Engineer: The target is competence protein J (ComJ) from Planctomycetia, possibly just one domain of it: MEKFIIDVSYSQIAVFNSELENPFNDWTDQHVLQGFSWREESVSFKTLIDAGPMTVEVRKSAELPILDGIRAITVPFYCPTGKKIEIASIAQGHVVGIEGGIYQLVFEAGYSDDECWSRFTFIPHGSQIPKILIADAEIDATNELIMHAEQA

The starting design is an 80-residue minibinder: NRRNRQSFSETEEELEYILDFLEGNRSDEQRRIVIQILQRNGIPIPGDSSEDFVLKVLRRLLAAAPEIKEKVEQLRRRRQ

Here is the predicted structure of the unmutated complex.
């Protein structure tokens, strides 16, 4: 599908409707523990690195893929038909070639030869149940997931 | 660490430039100074970024760094 490099800062990467005026979300302590801050058209994920380059892969899939990451989170994601989906760090954004629609979004993160990567899989009309699929030491999966966020 | 602690070196003078920009001082000189502050603090904003993009980056930074947001708000209160 698509592959690009994004410079991460402040341990986050966001996926959102590109036409949102204020697409980033506030993070509460509970969001930090669960590894993401979510609202319907915008979700931010905690990255494995605090700052620096991260290789991003974006793909569409008919079903939940085999997971390769050390962290994986699935959430519902909606972007209105005709609107563009964007993936961004604080200072950098990339409009992806996936149409607006109703998706199950799967976020994965990992390392390959000490190089940080992430992968966003968009599953048309996939599961709308949020879940931490693979937790690591920075993710506390013991609490109920918070599925709301204030826009920043 | 559960919260990202990317270091942001913030003197009161730097916070004043940021606050002035947020509150409407959008001259070319102000914009360039704010860009330099962001770059020195590890935010890889392009040097020729537009006023609108600098504003977007600042909003995103404040969302990501509540301690910086609080310091900017404290400075705003002291001015008024």
């Amino acid at each position: 599908m698509e592959k690009f490099i994004i410079d991460v800062s402040y341990s986050q990467i966001a996926v959102f409707n590109s036409e949102l005026e204020n697409p980033f979300n506030d993070w509460t302590d509970q969001h930090v523990l669960q590894g993401f801050s979510w609202r319907e058209e915008s979700v931010s994920f905690k990255t494995l690195i605090d700052a620096g380059p991260m290789t991003v892969e974006v793909r569409k899939s008919a079903e939940l893929p085999i997971l390769d990451g050390i962290r994986a989170i699935t959430v519902p994601f909606y972007c209105p038909t005709g609107k563009k989906i964007e993936i961004a760090s604080i200072a950098q954004g990339h409009v992806v070639g996936i149409e607006g629609g109703i998706y199950q979004l799967v976020f994965e993160a990992g390392y390959s030869d000490d190089e940080c990567w992430s992968r966003f899989t968009f599953i048309p009309h996939g599961s709308q149940i949020p879940k931490i699929l693979i937790a690591d030491a920075e993710i506390d999966a013991t609490n109920e997931l918070i599925m709301h966020a204030e826009q920043a | 660490n559960r919260r990202n602690r990317q270091s942001f070196s913030e003197t009161e003078e730097e916070l004043e430039y940021i606050l002035d920009f947020l509150e409407g001082n959008r001259s070319d000189e102000q914009r360039r100074i704010v860009i330099q502050i962001l770059q020195r603090n590890g935010i890889p904003i392009p040097g020729d970024s537009s006023e609108d993009f600098v504003l977007k980056v600042l909003r995103r930074l404040l969302a990501a760094a509540p301690e910086i947001k609080e310091k900017v708000e404290q400075l705003r209160r002291r001015r008024q």

Analyst: All structures and binding effects here are predictions from modelled interfaces, not measurements.

Engineer: For the first round, what is the expected outcome of P to Y at position 44 with R to H at position 60?

Analyst: Binding is likely much impaired relative to the starting design. Originally, binder P44 rests on target A91, while R60, in helix 3, lies against target F24 and I90 and hydrogen-bonds to the backbone of S89 and I90. The variant has no reliable placement, so neither substitution can be singled out.

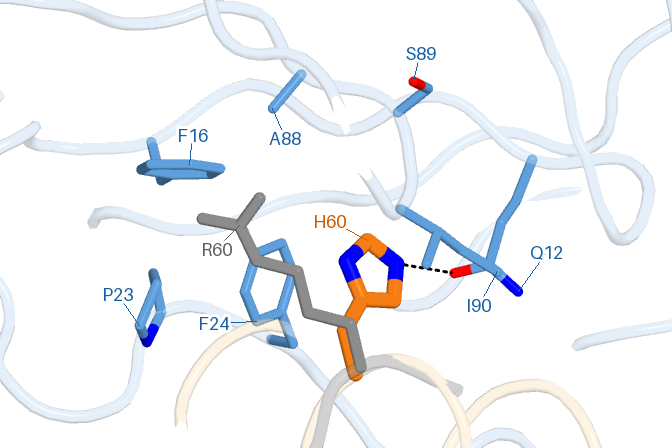
R to H at position 60 near target F24, S89 and I90, with the old side chain gray, the new one orange and target residues blue. Throughout, dashed lines are the polar contacts of just the one model drawn; only those that persist from model to model count as bonds in the text.

Engineer: Is the interaction likely to be reinforced by P to K at position 44 alone?

Analyst: No, it is likely left as is. This loop residue trades target A91 for a salt bridge with D7, and binder R5 gains contact with target D50. The gains may merely offset the loss, and the starting design remains the running best.

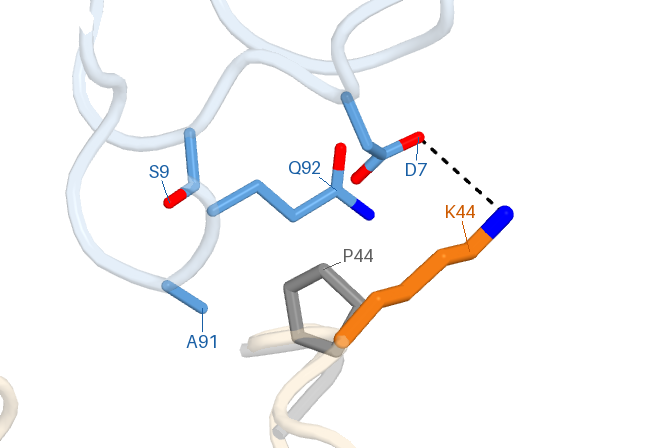
P to K at position 44, with target D7, A91 and Q92.

Engineer: Is the variant with N to H at position 4 a poorer binder than the running best?

Analyst: No, it is predicted to be equivalent. In the binder's N-terminal loop, asparagine only grazes target D50 and histidine finds no lasting partner, so little changes.

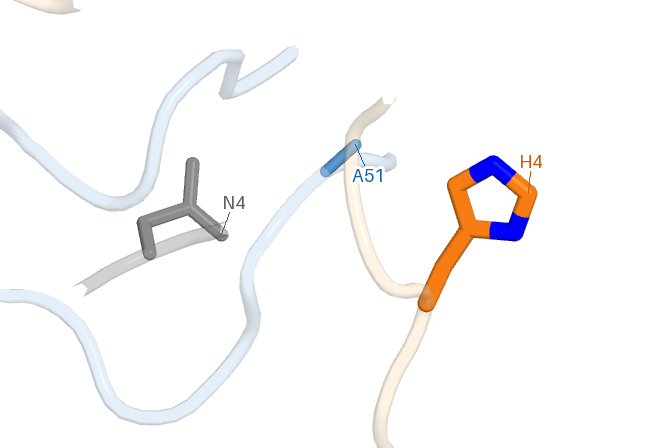
N to H at position 4 near target A51, with the old binder overlaid on the new pose.

Engineer: If we introduced F to Y at position 8 and R to E at position 60, should we expect improvement?

Analyst: No, expect a decline. Binder F8 only brushed target Y10, and the variant's pose is uncertain. Glutamate cannot donate arginine's hydrogen bonds to the target backbone, a plausible cause, though the substitutions are not separated.

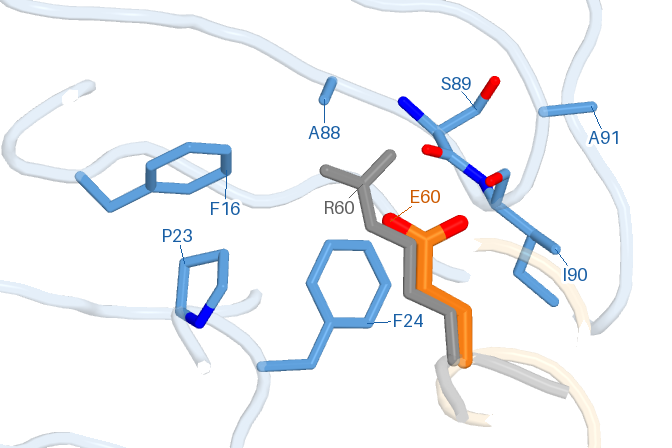
R to E at position 60 near target F24, S89 and I90, with the variant overlaid on the earlier pose.

Engineer: What's the binding outcome of R to M at position 60?

Analyst: A predicted reduction, again without a dependable pose. This time position 60 is isolated. Methionine is long and could cover target F24 and I90, but its side chain donates no hydrogen bonds. I infer that the site needs arginine's reach and donors together, which histidine and glutamate also fail to match.

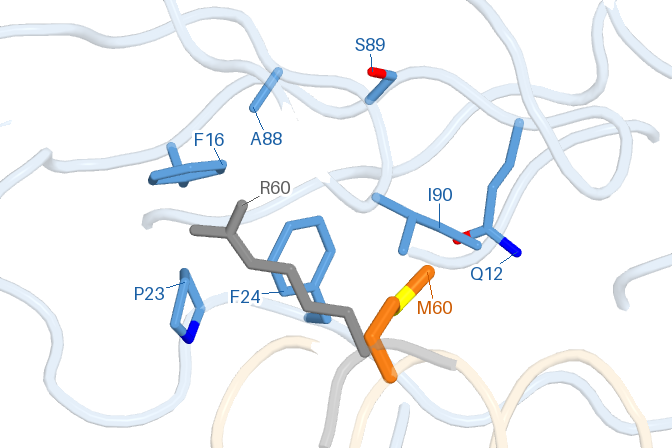
R to M at position 60, with target F24, S89 and I90.

Engineer: What do you expect from N to Y at position 1 with R to Q at position 59?

Analyst: Binding is likely comparable to the running best. Neither residue at position 1 engages the target, and glutamine, in helix 3, keeps arginine's hydrogen bond to target N22.

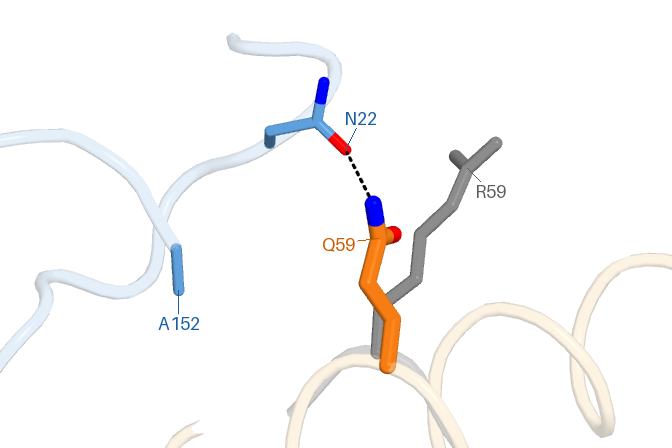
R to Q at position 59, with target N22 and A152.

Engineer: Would G to N at position 42 with R to T at position 59 reinforce the interaction?

Analyst: No, it likely stays as it is. Loop position 42 skims target S9 either way. The shorter threonine loses the hydrogen bond to target N22, suggesting that bond matters little.

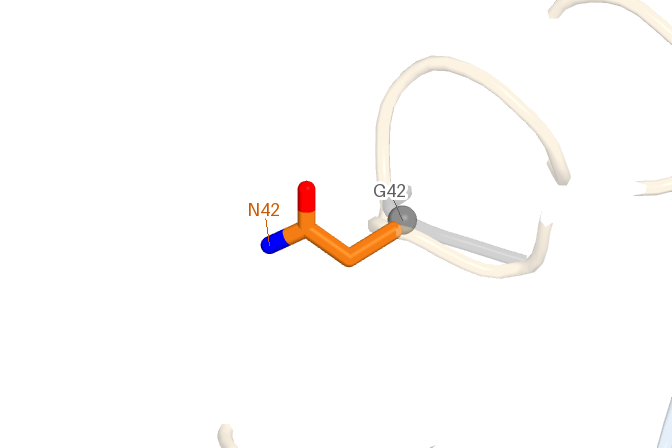
G to N at position 42, with no target residue close enough to draw.

Engineer: Does A to Q at position 65 make a poorer binder?

Analyst: No, an equivalent one in the prediction. Both side chains touch target Y10 from the loop after helix 3. Binder N41 adds a backbone hydrogen bond to Y10 and binder I43 reaches target I90, without evident benefit. None of the substitutions so far is kept.

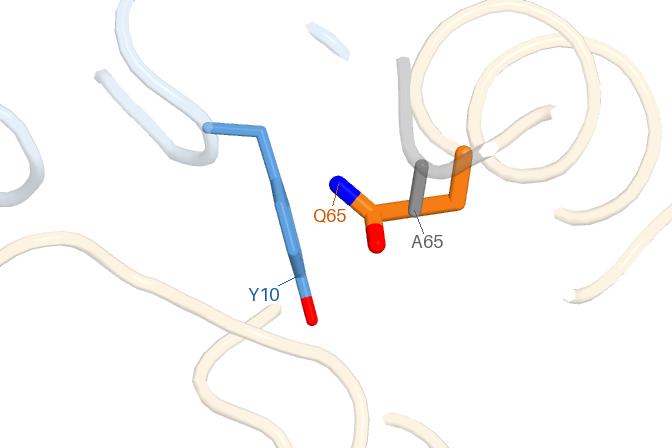
A to Q at position 65, with target Y10.

Engineer: Should we expect N to L at position 4 to improve the binder?

Analyst: Yes, improvement is expected. Where asparagine hardly met the target, leucine nestles against its S11, Q12, W27 and K46. The tryptophan ring and the lysine's carbon chain offer nonpolar surface, which probably suits leucine better than the more polar asparagine or histidine. This becomes the running best.

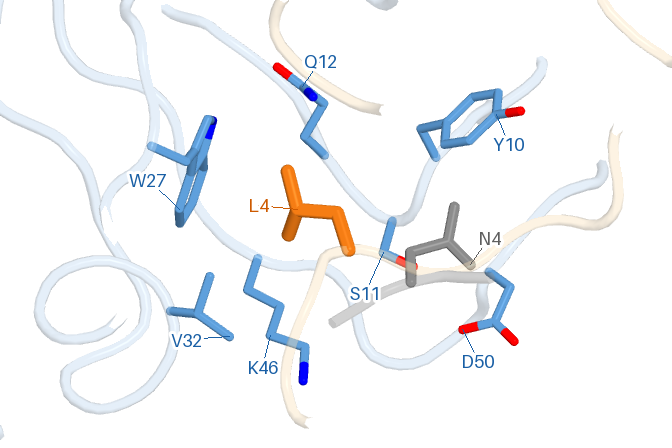
N to L at position 4, with target S11, Q12, W27 and K46.

Engineer: What's the outcome of F to Y at position 53?

Analyst: No meaningful shift is predicted. The ring, in helix 3, still lies on target A91, and the hydroxyl adds a hydrogen bond to its backbone. Binder V57 also meets target I90. The new bond may only replace one made with water, and F53 stays.

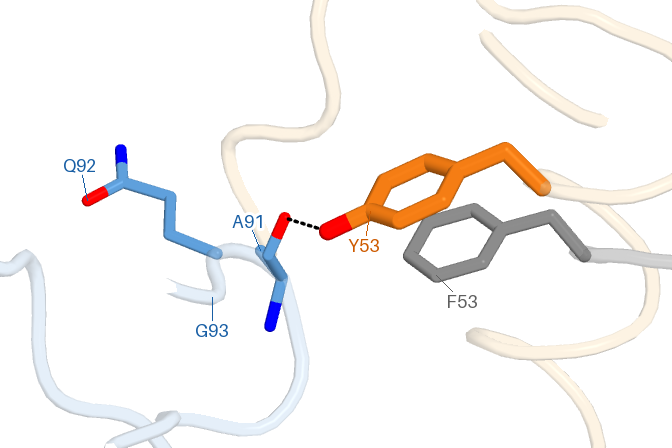
F to Y at position 53, with target A91, Q92 and G93.

Engineer: How should E to D at position 14 with P to K at position 44 compare with the running best?

Analyst: Binding is likely greatly improved, and both substitutions are carried forward. Position 14, in helix 1, has no stable target contact before or after. Position 44 keeps target D7, gives up A91 and gains a backbone hydrogen bond to Q92, plausibly because lysine has the backbone NH that proline lacks. Binder V57 now meets target I90 and A91. Yet lysine alone was neutral before L4 arrived, so neither substitution can take sole credit.

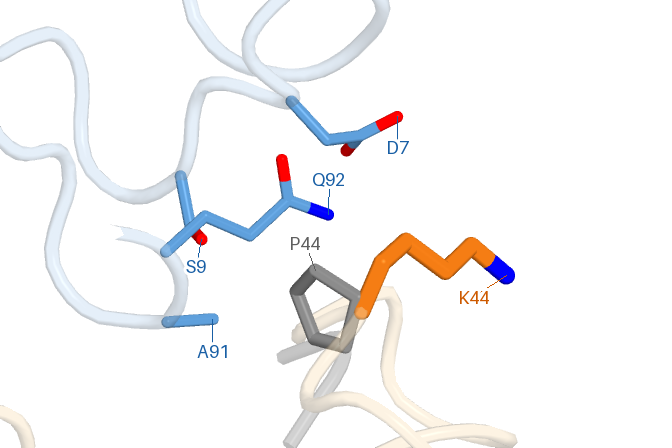
P to K at position 44, with target D7, A91 and Q92.

Engineer: Is the interaction reinforced by Q to L at position 6 with P to S at position 46?

Analyst: No, it is likely severely undermined. Binder Q6 touches target S9, Y10 and A51 and hydrogen-bonds to the Y10 backbone, whereas leucine keeps only nonpolar contact with Y10. Serine loses proline's faint contact with target A91 and may loosen its loop. The binder's K44 bond to target Q92 and V57 contact with I90 also disappear. Either substitution could be responsible.

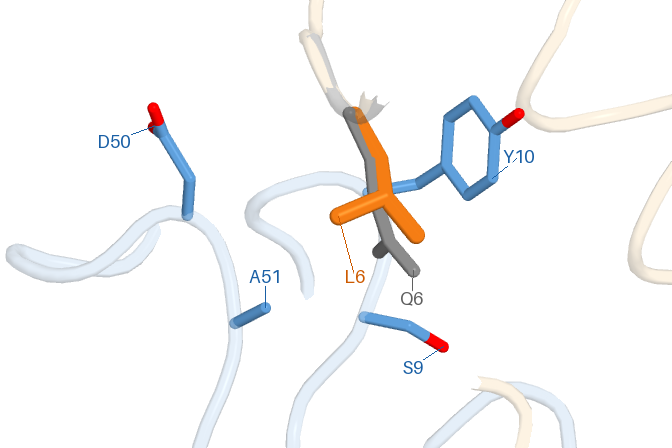
Q to L at position 6, with target S9, Y10 and A51.

Engineer: Is the variant with R to Y at position 3 and P to W at position 46 a poorer binder?

Analyst: Yes, far poorer by prediction. Binder R3 hydrogen-bonds to the backbone of target W27, while tyrosine merely brushes V32. Tryptophan finds no steady partner. The lost bond may matter, but so may the loss of P46, which this round shares with the previous one.

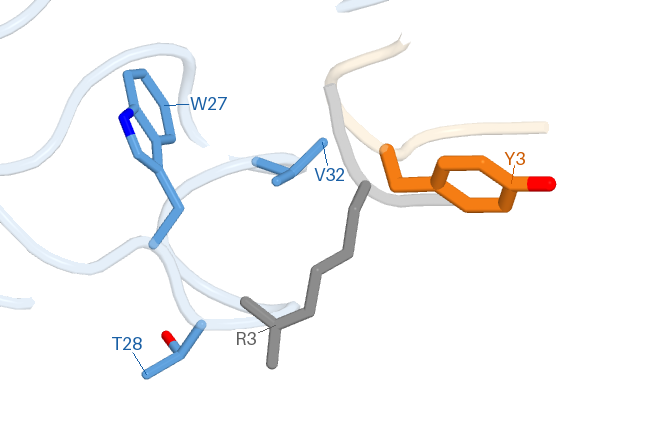
R to Y at position 3, with target W27, T28 and V32.

Engineer: With L to F at position 4 and I to V at position 45, should we expect improvement?

Analyst: Yes, expect better binding, making this the running best. Phenylalanine keeps target Y10, S11 and W27, and exchanges Q12 and K46 for V32. Binder R3 settles against target W27, T28 and V32, although R5 loses a backbone bond to target S11 and Q6 leaves A51. Position 45 stays marginal, near target A91. An aromatic ring plausibly suits the patch around Y10 and W27, but valine's share is unresolved.

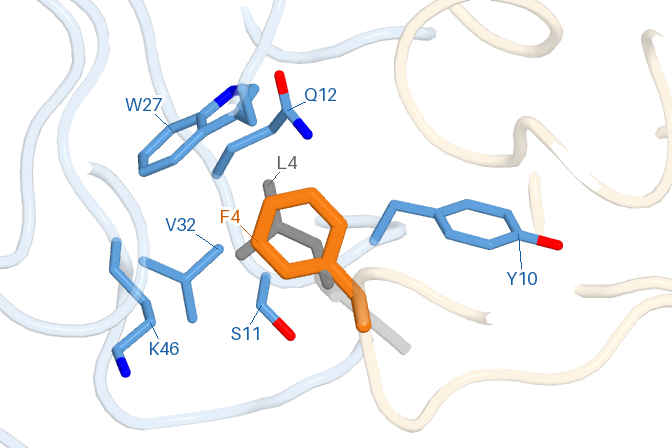
L to F at position 4, with target Y10, S11, W27 and V32.

Engineer: What's the outcome of R to N at position 3 with Q to N at position 6?

Analyst: A large predicted reduction. Binder R3 had its contacts around target W27 and a salt bridge with D29, while the short, neutral asparagine touches K46 instead. Binder N6 still meets target Y10 but loses S9 and the hydrogen bond, perhaps being one carbon too short. Binder R5 also loses its salt bridge with target E138. Reach may matter at either position or both.

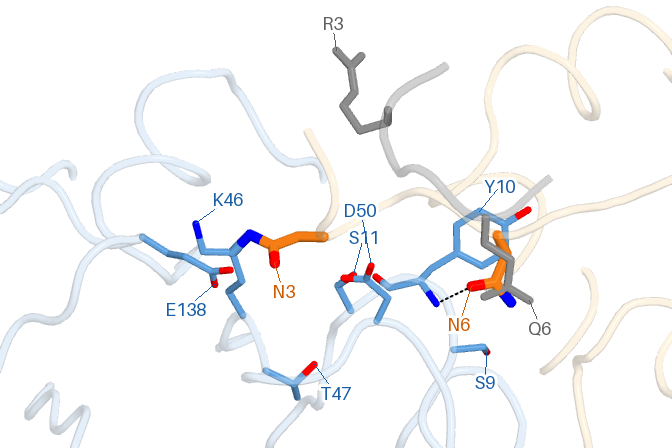
R to N at position 3 and Q to N at position 6 near target S9, Y10 and K46, with the old binder overlaid on the new pose.

Engineer: What is expected of F to V at position 8 with K to N at position 44?

Analyst: Binding is likely much impaired. The local contacts don't explain it: valine meets target Y10 more fully, and asparagine retains target D7 and the backbone bond to Q92. The losses lie elsewhere, with binder F4 leaving target V32, R5 leaving E138 and I43 leaving Y10.

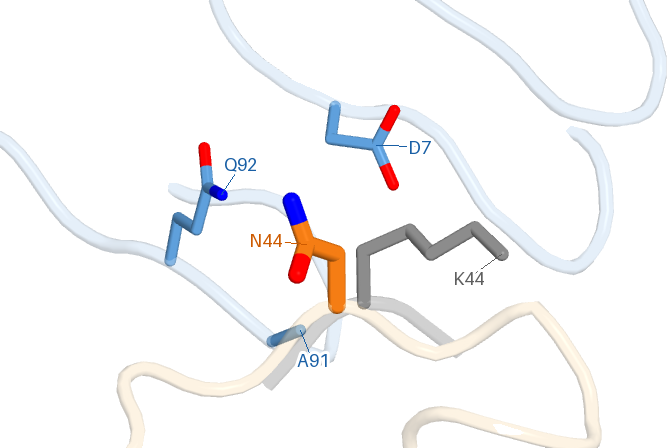
K to N at position 44, with target D7, A91 and Q92.

Engineer: Would F to R at position 4 with K to P at position 44 reinforce the interaction?

Analyst: No, it is likely badly undermined. Arginine holds none of phenylalanine's contacts, consistent with a nonpolar preference there, and binder R3 lets go of target W27 and T28. Proline regains target A91 but forfeits the bond to Q92. Both could contribute.

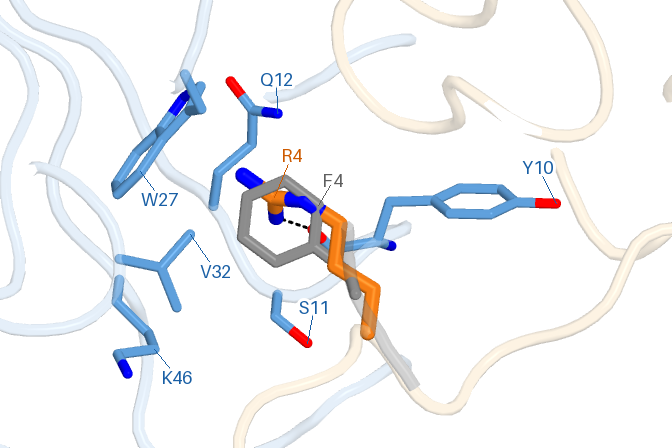
F to R at position 4, with target Y10, S11, W27 and V32.

Engineer: Do F to L at position 4 and R to G at position 5 give a poorer binder?

Analyst: Yes, a much poorer one is predicted. Leucine keeps only target S11 and W27. Glycine makes a backbone bond to S11 but surrenders arginine's salt bridges with target D50 and E138. Binder R3 again leaves target W27 and T28, and a new salt bridge from binder K44 to target D7 does not compensate. Leucine served well earlier, so I suspect the loss of R5, though it is not isolated.

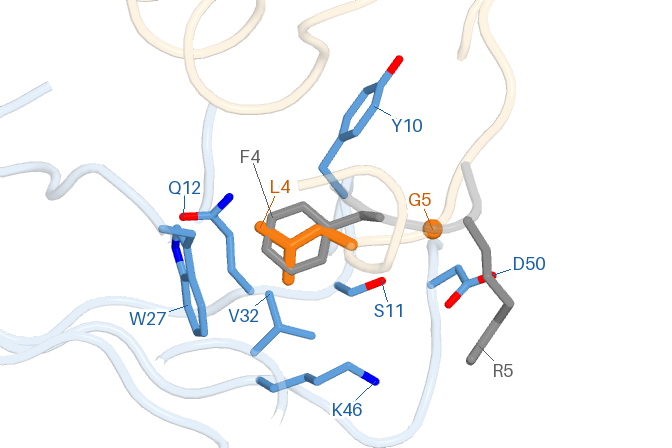
F to L at position 4 and R to G at position 5, with target S11, W27, V32 and D50.

Engineer: Which design is best overall?

Analyst: The one with F4, D14, K44 and V45, predicted to bind far better than the start, with a confidently modelled interface: NRRFRQSFSETEEDLEYILDFLEGNRSDEQRRIVIQILQRNGIKVPGDSSEDFVLKVLRRLLAAAPEIKEKVEQLRRRRQ

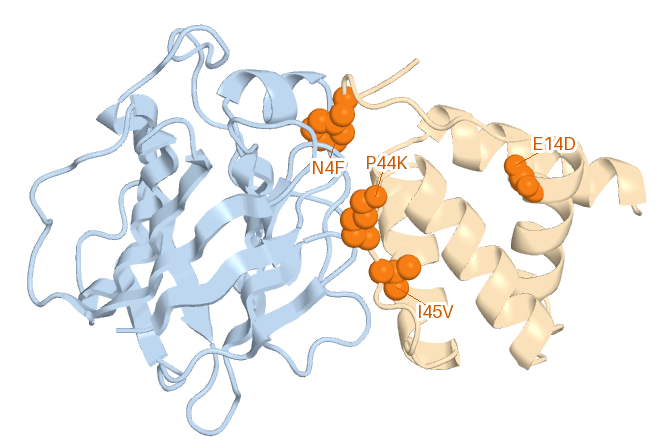
The final complex, with the target pale blue, the binder pale orange and side chains that differ from the start as orange spheres.

Engineer: What does this target want from a binder?

Analyst: The predictions favor a nonpolar side chain at binder position 4, leucine or apparently better phenylalanine, against target W27, and arginine at 60, covering target F24 and I90 while bonding to the backbone. Single substitutions support both positions.

Paired substitutions suggest keeping long polar residues in the N-terminal loop: R3 for target W27 and D29, R5 for D50 and E138, and Q6 for the Y10 backbone. They also favor K44 beside target D7 and Q92, in the company of F4 and D14. Binder I43, L61, A64 and A65 supply nonpolar contact around target Y10, as F53 and V57 do at A91 and I90.

Positions 1, 42, 59 and 65 tolerated the changes tried. The predictions argue against replacing R60, putting a polar or charged residue at 4, or shortening the side chains at 3, 5 and 6, and they suggest caution with F8 and P46.